# Fitting a minibinder to ATP synthase subunit delta

The binder covered a mostly helical surface of bacterial ATP synthase subunit delta, where nonpolar side chains lay among charged and polar ones.

Target sequence: MSAAVARRYAVALADVVFSRNEAREVQEELLAWQRMIEEHALLLEVFRNPTVRREQKRKVLESLIARTRVRQTTANFLRVLLQNHRLAQLEEINRYFAAELDARKGVISAQVTTARPLDDETRERLRERLKAVTGREVRLQFTIDPNLIGGIVTRIGSTVYDGSVRGQLQTIRERLMGEGLS

Starting binder, 68 residues: MSEAQRRHLRRLLRRMMEQGAEGFEAAVLYTLSLQFPIISREELKREYSEEFVRFAEEFAEEYRRFMQ

A model of the two together, with the target as the first chain:
Amino acid sequence: MSAAVARRYAVALADVVFSRNEAREVQEELLAWQRMIEEHALLLEVFRNPTVRREQKRKVLESLIARTRVRQTTANFLRVLLQNHRLAQLEEINRYFAAELDARKGVISAQVTTARPLDDETRERLRERLKAVTGREVRLQFTIDPNLIGGIVTRIGSTVYDGSVRGQLQTIRERLMGEGLS
Amino acid sequence: MSEAQRRHLRRLLRRMMEQGAEGFEAAVLYTLSLQFPIISREELKREYSEEFVRFAEEFAEEYRRFMQ
């Protein structure tokens, strides 16, 4: 349903921003727009409500584009989203866009599942250790599964690592060294 | 947001839509400025007719009272 469509918009945008070397700037502008829409119920309703006339929506969009001073690439993307009734789904589009940018830049994304919440210091130490082992920037997302029996489960791409943190880091290092030497 | 707030917001939105595109824009921009400084009161008065300025100010005040 919406996930496949959101991913298609995100991939198309990624193609444009990489060809123009604008990825970071456009991402920052779209995240700011997402926050503006999420923080103001009136604005979300203006854009999602089908009884609001297209010209009224468009005039609000153009005025906000001018006042937020986004680059042309960002402005054009927002216009396309409005035209296709997708502007209210900007949060989901931004999630897929961030993932696509990470993939193209070689940033390692990892989902870390624990039985209990990790404190901030432990989270940062894990990120730093993964960065040291991989040699790349690492983005971690933490999830709690109370049914998890012991340890930590880390997923990178389609590969799942479990066991002790030290053991997982060693296994990840060995895989990356093998892939890099091959 | 409660269901009562959603119904009231939609009622307010219908009133905004009756103002045409210019009045609609004025009300949205000024109401957003309660939290995001998008347009100042002085800018509003320069850019819109007195009729739309009054509507935007009344609308923003009603929105603030209802949505707080």

On the target, the nonpolar residues included M36, L42, L43, V46, V52, V60 and L64, with H40, E45, Q56, K59 and R67 around them. Every complex described here was modeled, so both structures and binding outcomes are predictions rather than measurements. Each candidate was made by mutating the running best binder, initially the starting design, and was then compared with it.

## 1. L32→H

L32→H gave a large predicted loss. The leucine, in the binder's second helix, had rested against the target's H40, L43 and L64. With histidine, the binder could not be placed reliably, perhaps because a polar ring was ill suited to a site lined with leucines.

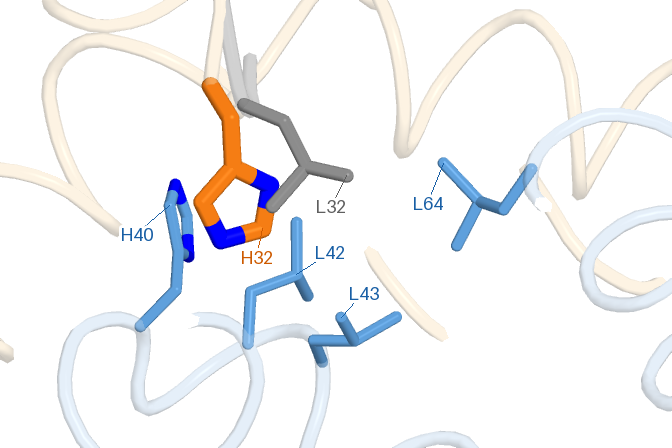
L32→H overlaid on the earlier pose near target H40, L43 and L64, with the old side chain gray, the new one orange and target residues blue. Each close-up shows one of several predicted models, with close polar atoms joined by dashes; the text goes by what most predictions agree on, which may be fewer bonds.

## 2. V28→Y and E43→W

With V28→Y and E43→W, the candidate was expected to be a much weaker binder. V28, in the second helix, had met target V60, while E43, in the third, had only grazed target R67. No dependable pose emerged. Tyrosine may have crowded the valine's site, but the two mutations were never separated.

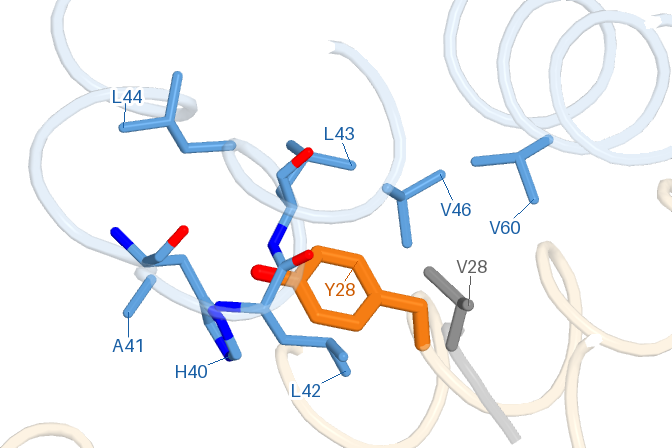
V28→Y overlaid on the earlier pose near target L42, V46 and V60.

## 3. L9→Q

L9→Q made a poorer predicted binder. In the first helix, leucine had lain against the target's A41, L42 and E45, which glutamine hardly reached. The salt bridge from binder E25 to target K59 also disappeared, although binder A21 gained contact with that lysine. Losing nonpolar packing at position 9 probably contributed.

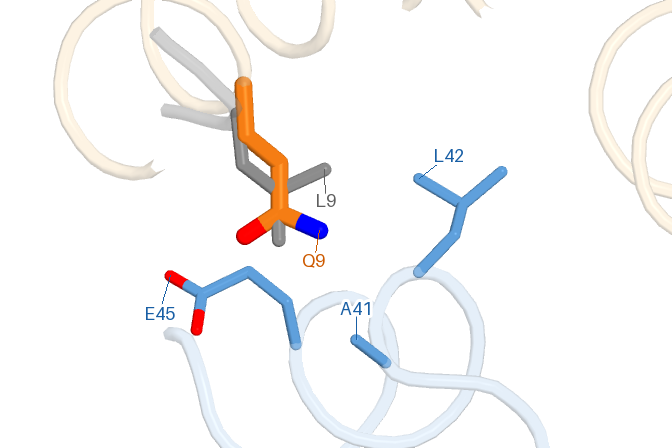
L9→Q beside target A41, L42 and E45.

## 4. L9→F and M17→G

A predicted loss followed L9→F and M17→G, both in the first helix. Phenylalanine retained the leucine's partners. Glycine kept the backbone hydrogen bond to target Q56 but gave up methionine's contact with target V52. Binder L13 also left target N49 and V52, and binder M16 left target L42. The helix seemed less well seated, though either mutation could have been responsible.

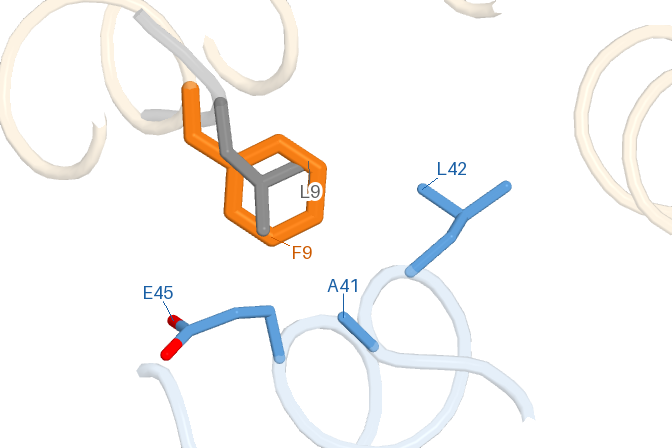
L9→F beside target A41, L42 and E45.

## 5. E47→W

E47→W left predicted binding about the same. The glutamate, in the third helix, had formed a salt bridge with target R67, whereas tryptophan merely brushed it. That charge pair therefore appeared dispensable, but the running best stayed unchanged.

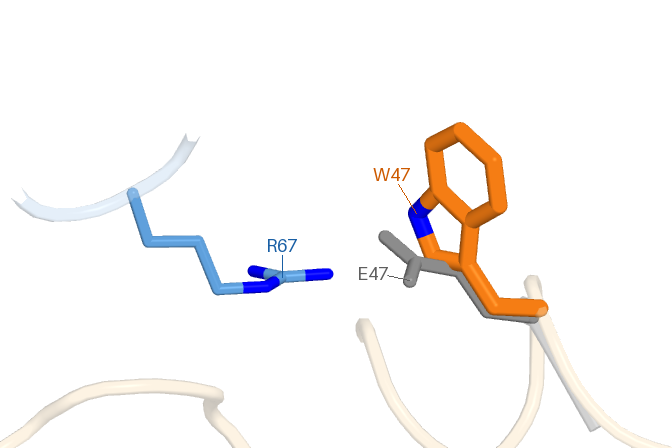
E47→W near target R67.

## 6. M16→W

The M16→W candidate was expected to be a weaker binder. Methionine had reached from the first helix to target L42, but tryptophan found no lasting partner. Neighboring contacts shifted too: binder L13 traded target N49 and V52 for E45, and binder L9 lost target A41. A rigid double ring may have fitted poorly where a flexible chain had served.

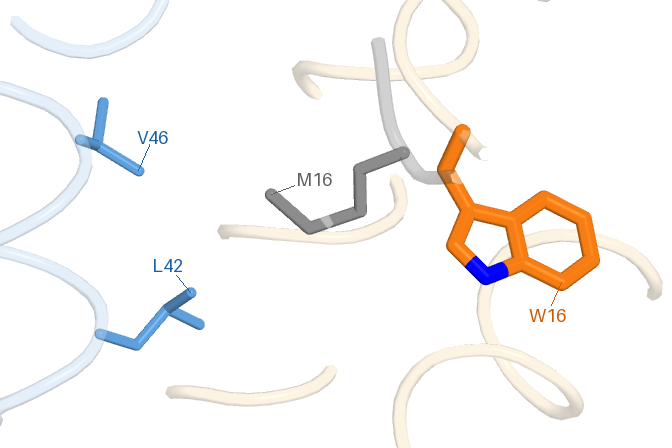
M16→W near target L42 and V46.

## 7. L9→I and L29→R

Together, L9→I and L29→R produced a far poorer predicted binder. L9's contacts with target A41, L42 and E45, and those of second-helix L29 with target S63, L64 and R67, gave way to an uncertain pose. Placing arginine beside the target's R67 could have caused repulsion, although isoleucine's different branching might also have mattered.

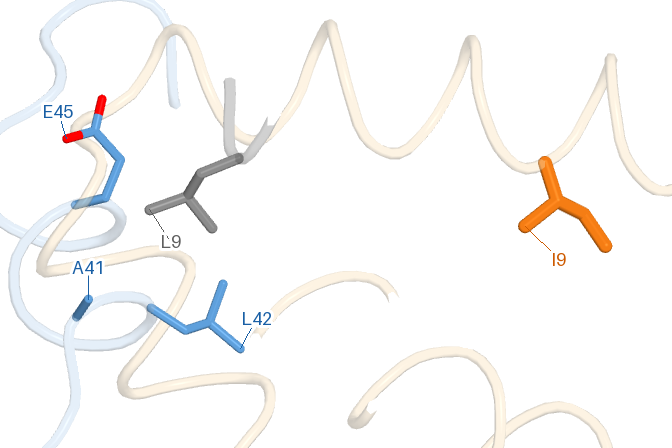
L9→I overlaid on the earlier pose near target A41, L42 and E45.

## 8. Y63→K

Y63→K brought a predicted loss. From the fourth helix, tyrosine had pressed against target L42 and hydrogen-bonded to its backbone. Lysine maintained neither interaction, and binder L32 slipped from target L43 and L64 toward M36. The aromatic ring may thus have helped position neighboring parts of the interface.

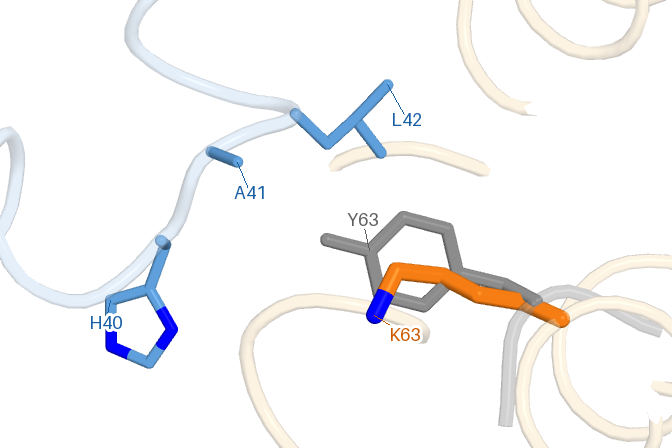
Y63→K near target H40, A41 and L42.

## 9. T31→V and Q35→E

Combining T31→V and Q35→E in the second helix yielded a predicted gain, and this candidate became the running best. Valine kept threonine's contact with target L42 while replacing a hydroxyl with a methyl group, plausibly a better match for leucine. Glutamine had skimmed target E39 and H40, and glutamate skimmed only H40.

Elsewhere, binder V28 gained target L42 and binder A21 gained target K59, while binder I38 lost its backbone hydrogen bond to target R67. Neither mutation was tested alone, so the credit belonged to the pair.

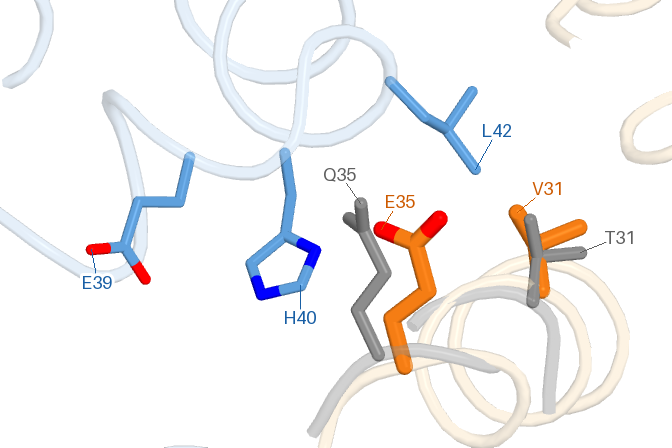
T31→V and Q35→E near target E39, H40 and L42.

## 10. R10→K and F24→Y

R10→K with F24→Y caused a large predicted loss. Arginine, in the first helix, had formed a salt bridge with target E45, but lysine held no consistent contact. Phenylalanine, in the second, had nestled among target V46, V52, Q56 and V60. The binder now adopted a different pose, with tyrosine still touching V52 but hydrogen-bonding to target E45 and N49. The hydroxyl may have favored polar surroundings, though the lost salt bridge could also have contributed.

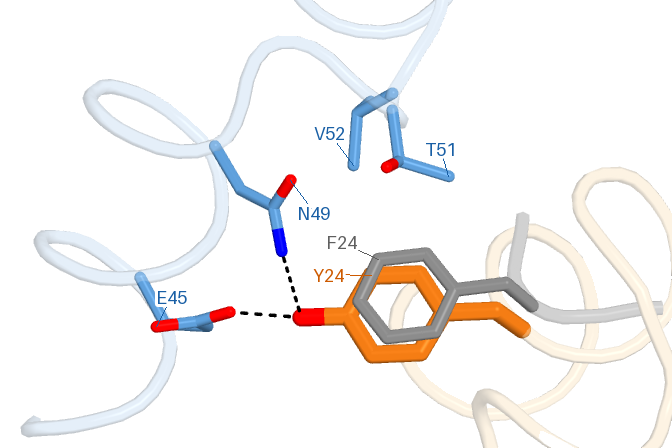
F24→Y near target E45, N49 and V52, with the old binder overlaid on the new pose.

## 11. M17→Q

M17→Q made no appreciable difference to predicted binding. Glutamine preserved methionine's contacts with target V52 and Q56, including the backbone hydrogen bond. It added hydrogen bonds to Q56 and to the backbone of target T51. These may have only offset the cost of shedding water from the amide. The running best kept methionine.

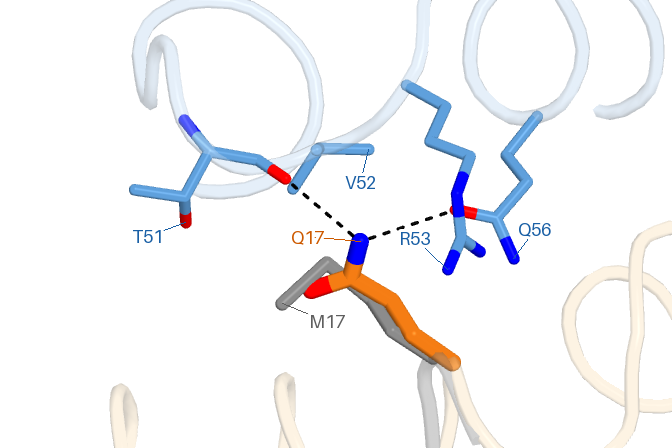
M17→Q beside target T51, V52 and Q56.

## 12. E25→Q

Predicted binding was essentially level after E25→Q. Both side chains lay along target K59 and S63 from the second helix, and glutamine added a hydrogen bond to the K59 backbone. The running best already lacked the original salt bridge here, which may explain why removing the charge mattered little. The mutation was not kept.

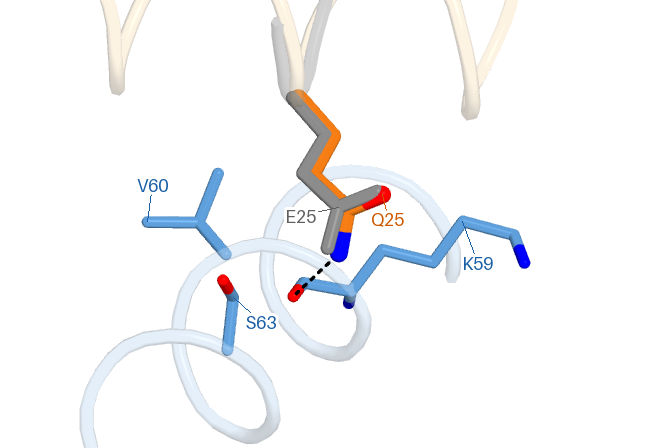
E25→Q beside target K59, V60 and S63.

## 13. I38→F

I38→F gave a better predicted binder and became the running best. In the loop after the second helix, isoleucine had touched target R67 and T68. Phenylalanine kept both and extended to target M36, suggesting that the larger ring covered available nonpolar surface. Binder E35 and Y63 also settled against target H40, while binder V28 lost target L42.

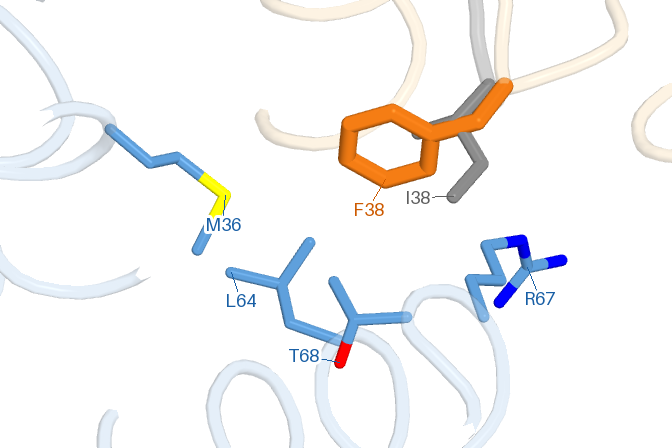
I38→F beside target M36, R67 and T68.

## 14. L32→Q and F38→I

The candidate carrying L32→Q and F38→I was expected to be a far weaker binder. L32 had contacted target H40, L43 and L64, and F38 had contacted target M36, R67 and T68, but the variant had no trustworthy pose. Isoleucine at 38 had been compatible with a defined pose earlier, so suspicion fell mainly on glutamine, which, like histidine, made position 32 polar.

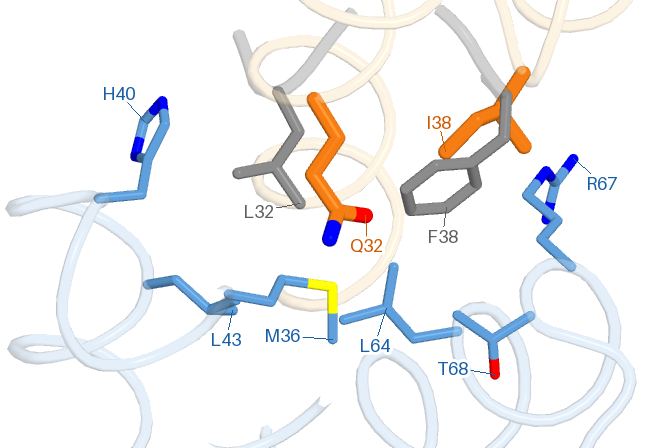
L32→Q and F38→I overlaid on the earlier pose near target M36, L43, L64 and R67.

## 15. E22→H and L44→R

E22→H and L44→R resulted in a large predicted loss. Position 22, in the second helix, only grazed target K59 before and after. In the third helix, leucine's faint contact with target R67 vanished with arginine. Binder L13 lost target V52, binder L32 lost target L64, and binder G20 lost its backbone hydrogen bond to target Q56. Added positive charge near a basic surface may have hurt, but the mutated residues' own contacts did not explain so large an effect.

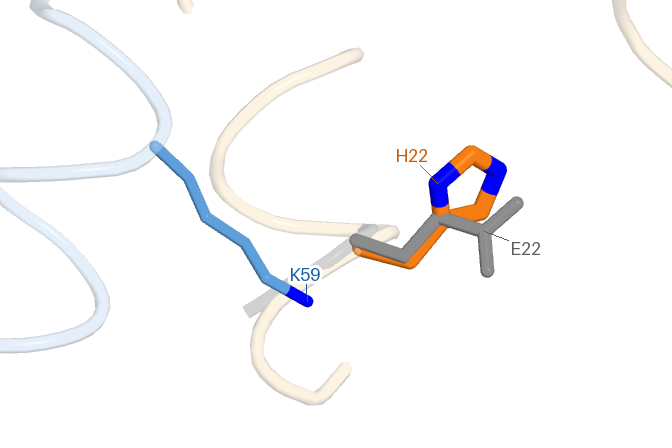
E22→H near target K59.

## The final design

The best design overall was candidate 13, carrying T31→V, Q35→E and I38→F. It was expected to be a much stronger binder than the starting design, and its interface was modeled with confidence.

Final binder: MSEAQRRHLRRLLRRMMEQGAEGFEAAVLYVLSLEFPFISREELKREYSEEFVRFAEEFAEEYRRFMQ

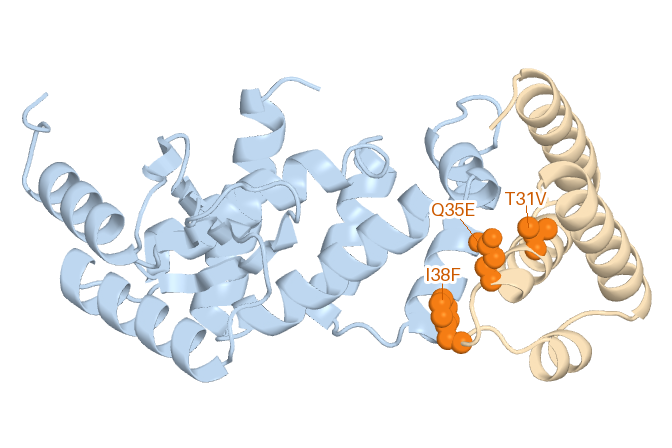
The final complex, with the target pale blue, the binder pale orange and side chains that differ from the start shown as orange spheres.

## What this target wants from a binder

The predictions favored nonpolar coverage of target L42 by binder L9, M16, V31 and aromatic Y63. They also favored leucine at binder position 32, against target L43 and L64, and phenylalanine at 38, reaching target M36. Binder F24 and compact V28 covered the patch around target V60, and binder R10 paired with target E45, although these three were changed only alongside other mutations.

Binder positions 17 and 25 tolerated glutamine, and 47 tolerated tryptophan, without a predicted gain from extra hydrogen bonds or bulk. The predictions argued against polar side chains at 9 or 32, tryptophan at 16 and lysine at 63. Less certainly, they disfavored tyrosine at 24 or 28 and new arginines near the target's R67.